The target is an arrestin-like N-terminal domain-containing protein from an unclassified Picosynechococcus, and the sequence may be just one domain of it.

Target sequence: MIDLQLEQSQIALSHTLSGEFTWQPDNPDKEPKSAKVSMAWFTEGRGTRDYQTVVSQSIEPERLLKFRQRPFEFQLAVPYDAPLTYNGHMFRLMWEVEVRIVFPGIFRPKEKVTQIIQVVPH

Starting design, a helical minibinder of 77 residues: DRDFQREIFRELRELFFEIYEIPKDNEAEFRRAILRHLEIIARHYADEPALAQALEYLIREFKGNPDAVMERLEKAA

The predicted pose of the binder on its target:
Amino acid sequence: MIDLQLEQSQIALSHTLSGEFTWQPDNPDKEPKSAKVSMAWFTEGRGTRDYQTVVSQSIEPERLLKFRQRPFEFQLAVPYDAPLTYNGHMFRLMWEVEVRIVFPGIFRPKEKVTQIIQVVPH
Amino acid sequence: DRDFQREIFRELRELFFEIYEIPKDNEAEFRRAILRHLEIIARHYADEPALAQALEYLIREFKGNPDAVMERLEKAA
């Protein structure tokens, strides 16, 4: 289980979003293969979804295990030239922060959590 | 098709100019924000040829003469 907490749900271009997550493994003996925290924008509406990751931070599995059940703090910089949140009738542009932990095994099991954010002008 | 262009432009103008209040004295930044979003919207609608073509035409006009496009669409609003 991943519990994600962001310091704020709205952030301006060129600013840094701070947050933390805690990971409580369902199986404490199971070691993760990879982990990442990322920020992405995506489109919604009748057309075809476009999903673009703009910044990510890879987390070494050893560090993730060290922070097991304790807060892992992170900072993600919003790009200067990224698109703004847009909530139109025919078209929406949304942003999210994602924490993803991938485990070895058949079907590549994973744990993830996402949280919607708003990106506004500087 | 023209109604679609006008609706998209009206929503972008309202969002950037009135809600986000991008400064009027930085017209270059305002135009770049509009163009950036128009290109993303056109890609989102790529599988709908009539809408995609309308947006691509608007994008081409905006790159060539943004002041004329803004004036034309503001009169229609």

The site spans strands and loops of the target, mainly Trp41 to Asp50, Tyr80 to Leu93 and Val119 to His122. All structures and outcomes here come from computation, not from measured affinities. Each mutant is made from the current lead, the best design so far, and compared with it.

Q: Rank the Y20P mutant against the starting design: which is predicted to bind more strongly?

A: The starting design. Binder Tyr20, in helix 1, lies against target Leu84, Val120 and Pro121 and hydrogen-bonds to the Thr85 backbone. Proline keeps no steady contact, and it may also distort the helix.

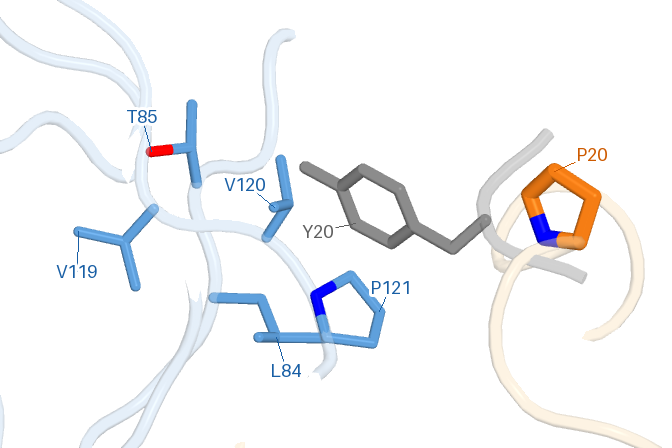
Y20P beside target Leu84, Thr85, Val120 and Pro121, with the old side chain gray, the new one orange and target residues blue. Here and below, any dashes link polar atoms that lie close in one sampled model; the description keeps to bonds found in a majority of the models.

Q: Is predicted binding tighter or looser after H37N?

A: Tighter, and this mutant becomes the current lead. Like histidine, Asn37 in helix 2 packs against target Pro83 and Leu84 and hydrogen-bonds to the Leu84 backbone. Binder Phe30 now reaches target Pro121 and binder Ala33 reaches Leu84, though contacts with target Asp81 and Thr48 lapse. The smaller side chain may let the helix settle closer.

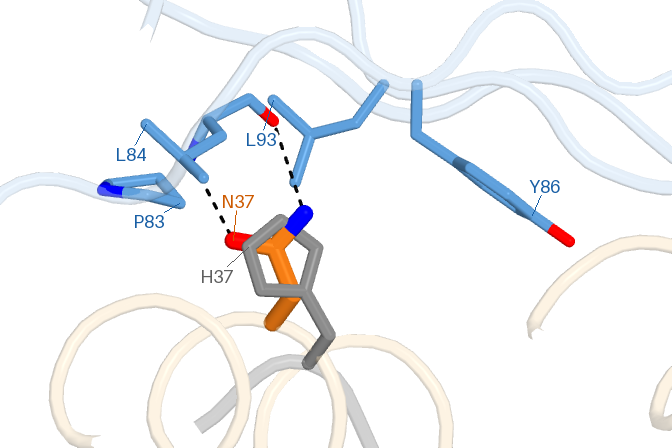
H37N with target Pro83, Leu84, Tyr86 and Leu93.

Q: Is the binder expected to bind better with R32I and Y45M together?

A: No, worse. In helix 2, binder Arg32 gives up its hydrogen bond and packing with target Tyr80. Binder Tyr45 touches target Arg46, Gly47 and Phe91 and bonds to the Arg46 backbone, whereas methionine keeps only the Arg46 packing. Either substitution could be responsible.

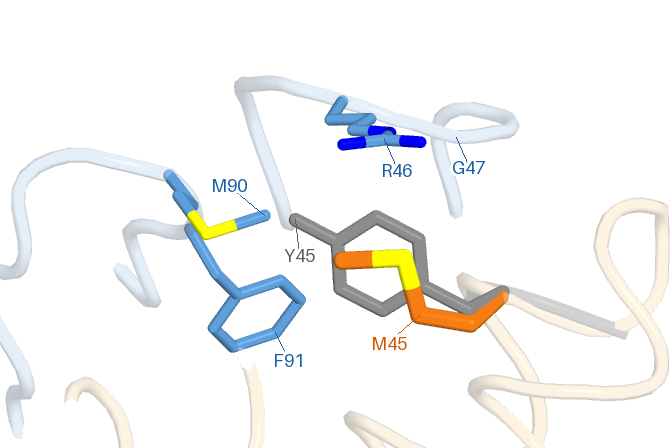
Y45M with target Arg46, Gly47, Met90 and Phe91.

Q: I'm curious: does L12I leave the target more firmly bound in the model?

A: No, about as firmly, so the current lead stays. Binder Leu12, in helix 1, packs against target Tyr86 and hydrogen-bonds to it through the main chain. Isoleucine only grazes the ring, so close contact seems dispensable with this similar hydrophobic residue.

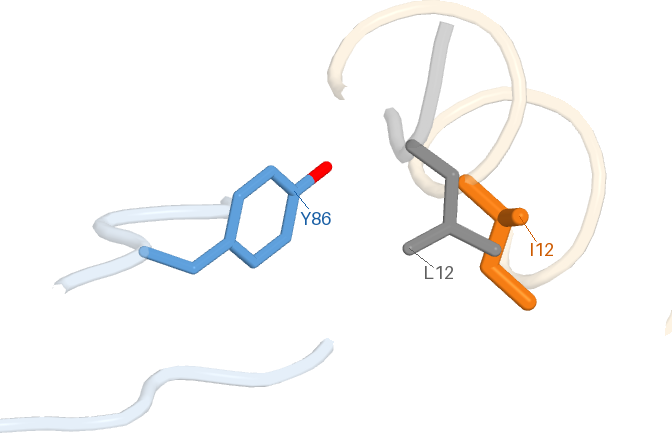
L12I beside target Tyr86.

Q: Rank the mutant carrying D1N and L12G against the current lead: which should bind more strongly?

A: The current lead is predicted to. Binder Asp1 loses its salt bridge to target Arg46, Gly12 hardly meets target Tyr86, and the binder's helix 1 sheds other contacts. Isoleucine also made little contact, so glycine's flexibility or the lost charge may matter more, but the two cannot be separated.

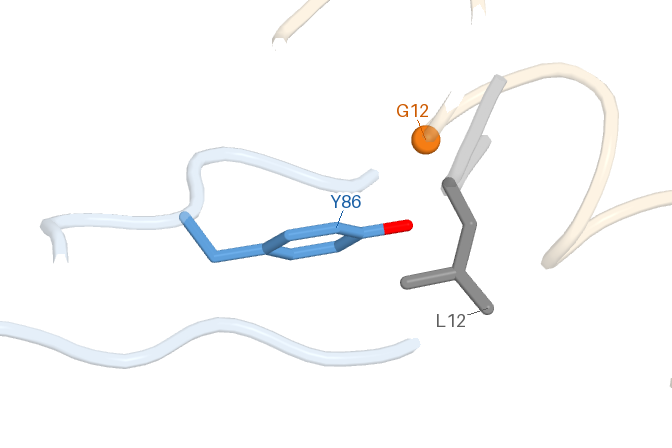
L12G beside target Tyr86.

Q: Tighter or looser modelled binding after E11G and P23A?

A: Much looser. Binder Glu11, in helix 1, lies along target Gly88, His89 and Met90, bonding to the backbone of the last two. Glycine retains only a main-chain bond to target Tyr86. Binder Pro23, in a loop, loses a faint touch on target His122, and binder Tyr20 loses much of its hold. Removing Glu11 is the likelier cause, though it is not isolated.

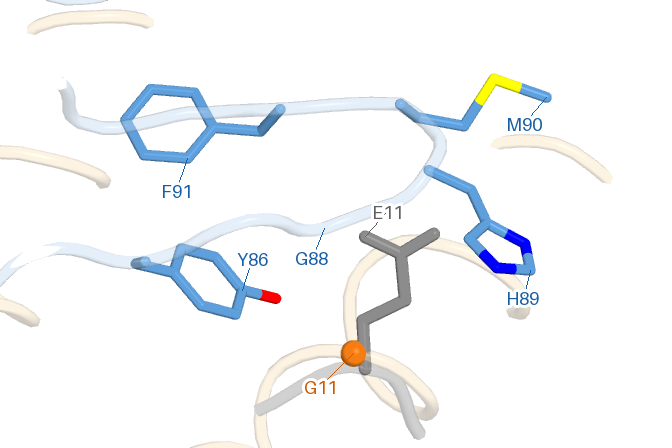
E11G with target Tyr86, Gly88, His89 and Met90.

Q: Does L15M improve predicted binding?

A: No, it is about the same, and the substitution is not kept. Leucine and methionine both rest on target Tyr86 from helix 1, and either seems to give the ring enough nonpolar cover.

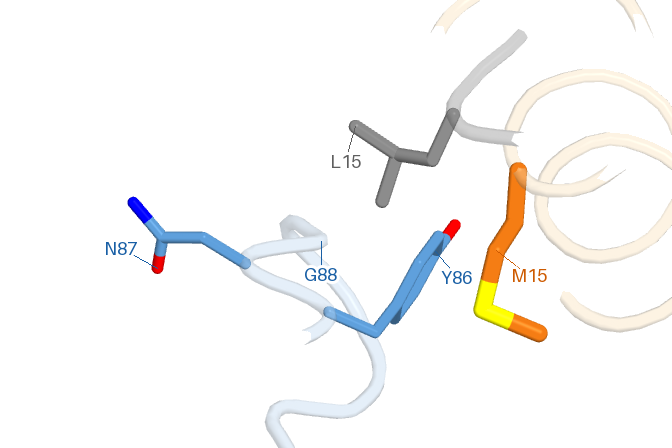
L15M with target Tyr86, Asn87 and Gly88.

Q: I'd appreciate your insight: is the target expected to be held more firmly with L55Y?

A: Yes, more firmly, and the mutant becomes the current lead. Neither leucine nor tyrosine at this helix 3 position steadily touches the target, and binder Phe4 and Glu7 actually lose packing. The contacts do not explain the gain; a change within the binder's fold is one possibility.

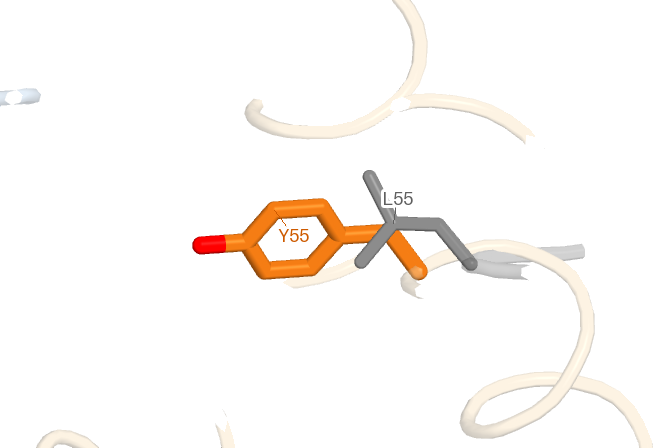
L55Y, with no target residue near enough to be drawn.

Q: Rank E11D against the current lead: which is computed to bind more strongly?

A: The current lead. Binder Glu11 here hydrogen-bonds to target Tyr86 and the His89 backbone and packs against Tyr86 and Gly88. Aspartate manages only a hydrogen bond to His89. The charge is unchanged, so reach along this loop probably matters, which also fits the glycine mutant.

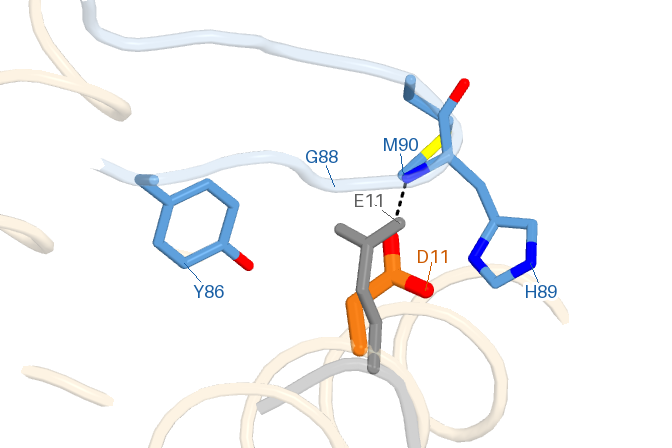
E11D with target Tyr86, Gly88, His89 and Met90.

Q: Tighter or looser after P23Q, by prediction?

A: Looser. Binder Pro23 just brushes target His122. Glutamine packs against target Pro121, but binder Asn26 loses its hydrogen bond to His122. Proline's rigidity may help shape this binder loop, which could also have mattered in the P23A mutant.

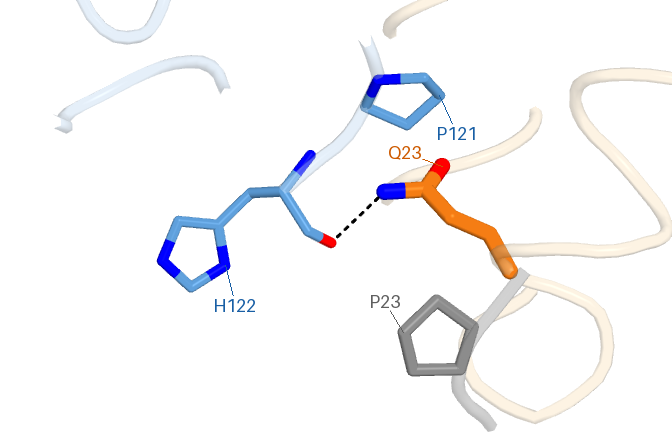
P23Q with target Pro121 and His122.

Q: Is the binder predicted to do better with I40V and I41G?

A: No, about the same, so neither is kept. In helix 2, Val40 preserves isoleucine's packing against target Trp41, Pro83 and Leu93 and adds Phe91. Binder position 41 goes from packing on target Tyr86 and Phe91 to scarcely touching Phe91. Valine seems to suit this hydrophobic patch, though gains and losses could be cancelling.

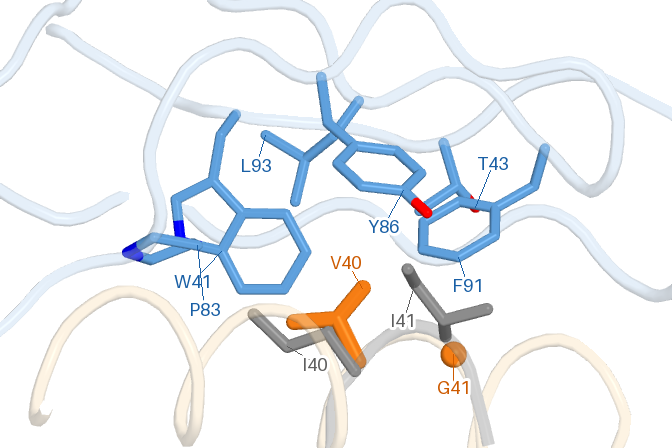
I40V and I41G with target Trp41, Pro83, Tyr86, Phe91 and Leu93.

Q: I wonder whether Y45F holds the target more firmly in the model?

A: No, about as firmly, and tyrosine stays. Binder Tyr45 now packs only against target Phe91, while phenylalanine also reaches Arg46, Gly47 and Met90. The hydroxyl appears unnecessary, and the extra contacts bring no clear benefit.

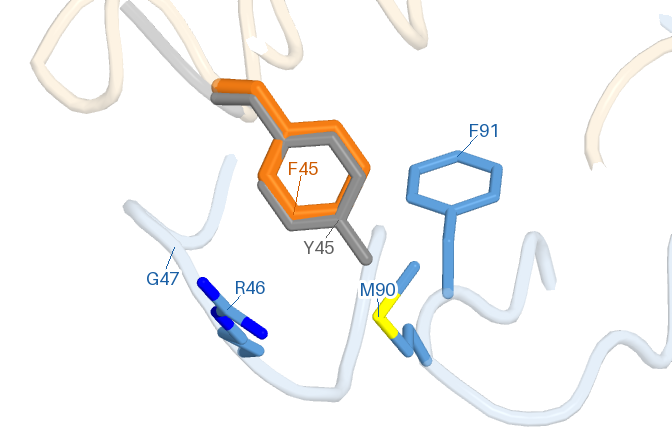
Y45F with target Arg46, Gly47, Met90 and Phe91.

Q: Rank I40N against the current lead: which has the stronger predicted binding?

A: The current lead, by a wide margin. Binder Asn40 still touches target Trp41 but loses Pro83 and Leu93. Since valine was tolerated in its mutant, polarity is the likely problem: an amide pays to shed water and finds little to bond with among nonpolar side chains.

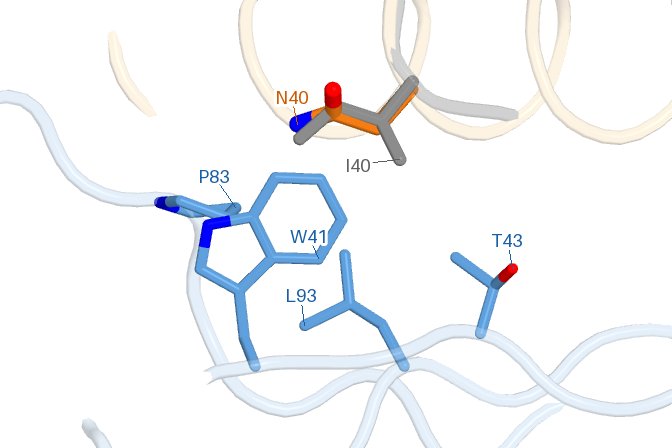
I40N with target Trp41, Thr43, Pro83 and Leu93.

Q: Should binding be tighter or looser after E29A?

A: Neither, really, in the prediction, so the current lead stays. Binder Glu29, in helix 2, touches target Leu13 and Tyr80 and hydrogen-bonds to the His122 backbone. Alanine loses all of this, suggesting that these contacts add little on balance.

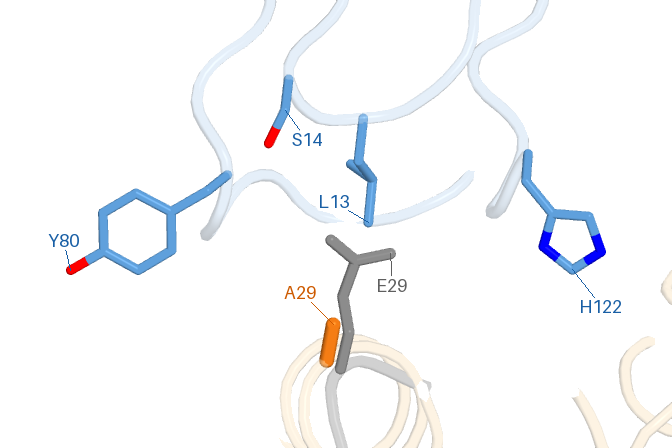
E29A with target Leu13, Tyr80 and His122.

Q: Does the modelled binder bind better with L12E?

A: No, far worse. Binder Glu12 packs against target Tyr86 and even hydrogen-bonds to it, but binder Glu11 loses both its bond and its packing with that tyrosine. The new carboxylate may displace its neighbor and be costly to bury. With isoleucine tolerated, position 12 seems to favor a hydrophobic side chain.

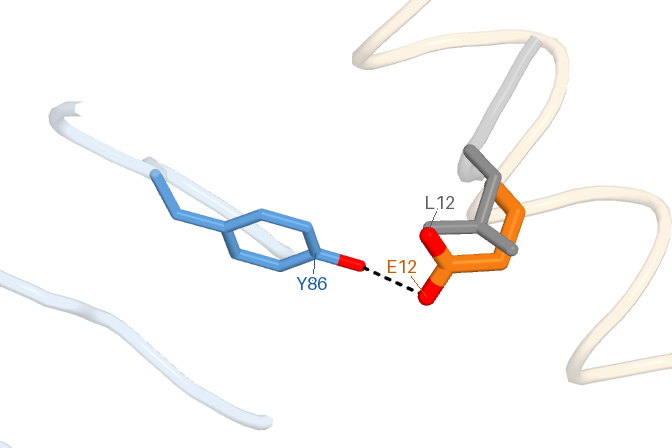
L12E beside target Tyr86.

Q: I'm curious whether Y45V is expected to grip the target more firmly?

A: No, less firmly. Valine, like binder Tyr45, touches target Phe91, so the direct contact does not explain the drop. Elsewhere, binder Tyr55 reaches Phe91 and binder Leu12 leaves target Tyr86. An aromatic ring at 45 may support the binder's positioning, consistent with the phenylalanine and methionine mutants.

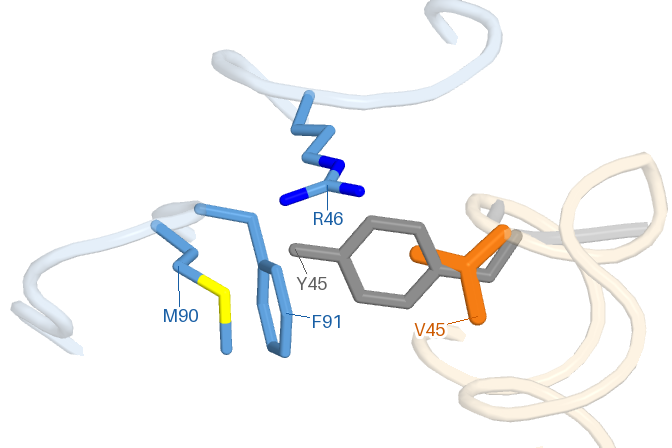
Y45V with target Arg46, Met90 and Phe91.

Q: Rank the mutant carrying E29I and A46R against the current lead: which is predicted to bind more strongly?

A: The mutant, which becomes the current lead. Binder loop residue Ala46 has no steady contact, whereas arginine forms a salt bridge with target Asp50, packs against Thr48 and bonds to its backbone. Binder Ile29 gives up glutamate's bond to target His122 and only skims Leu13 and Tyr80, while binder Tyr20, Glu21 and Pro23 gain contacts with His122. The arginine is a plausible source of the gain, but neither substitution is tested alone.

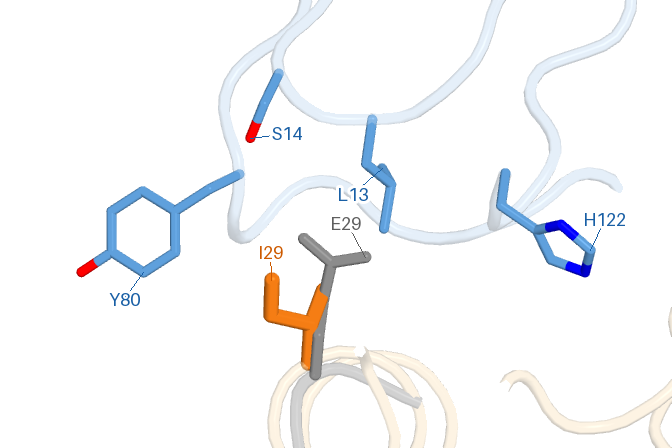
E29I with target Leu13, Tyr80 and His122.

Q: Tighter or looser predicted binding after I41M and R46Q?

A: Much looser. Binder Met41 keeps isoleucine's contacts with target Tyr86 and Phe91. Binder Gln46, being neutral, loses the salt bridge to target Asp50 and barely reaches Thr48, and binder Asp47 and Glu48 lose hydrogen bonds to the same target loop. This points toward the arginine, although methionine's bulk may contribute.

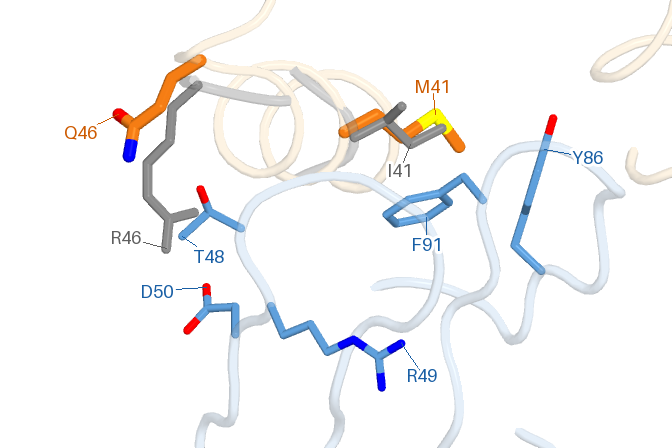
I41M and R46Q with target Thr48, Asp50, Tyr86 and Phe91.

The best design overall carries H37N, L55Y, E29I and A46R. It is predicted to bind far better than the starting design, with a confidently modelled interface.

Final sequence: DRDFQREIFRELRELFFEIYEIPKDNEAIFRRAILRNLEIIARHYRDEPALAQAYEYLIREFKGNPDAVMERLEKAA

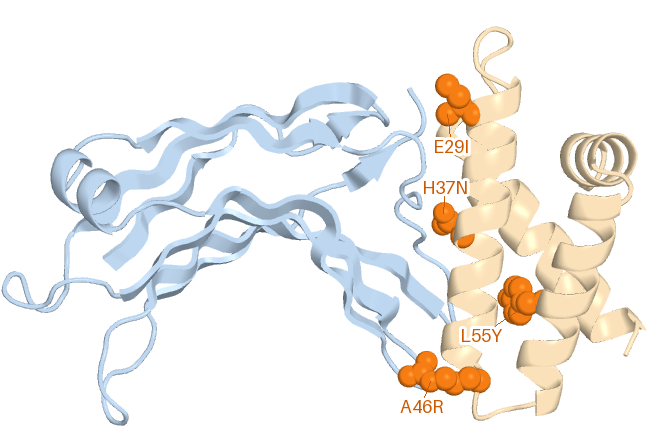
The whole final complex, with the target pale blue, the binder pale orange and side chains that differ from the start as orange spheres.

For this target, the predictions favor a nonpolar center with well-placed polar groups around it. Binder position 40 needs a hydrophobic side chain against target Trp41, Pro83 and Leu93, and positions 12 and 15 suit aliphatic residues beside target Tyr86. Glutamate at 11 reaches along the target's Tyr86 to His89 loop, tyrosine at 20 covers target Leu84, Val120 and Pro121, and asparagine at 37 bonds to the Leu84 backbone. Position 45 does best with an aromatic ring.

The favored design also has arginine at binder position 46, joining binder Arg43 at target Asp50, though its effect is never isolated. Binder His44 lies along target Thr43 to Thr48 but is never varied. Proline at 23 and tyrosine at 55 are preferred, perhaps for their effect on the binder's shape, while position 29 looks permissive.

The predictions argue against a charge at 12, a polar residue at 40, a shorter side chain at 11 and proline at 20. An added hydrogen bond or packing contact is not enough on its own, since it can come at the expense of a neighbor's.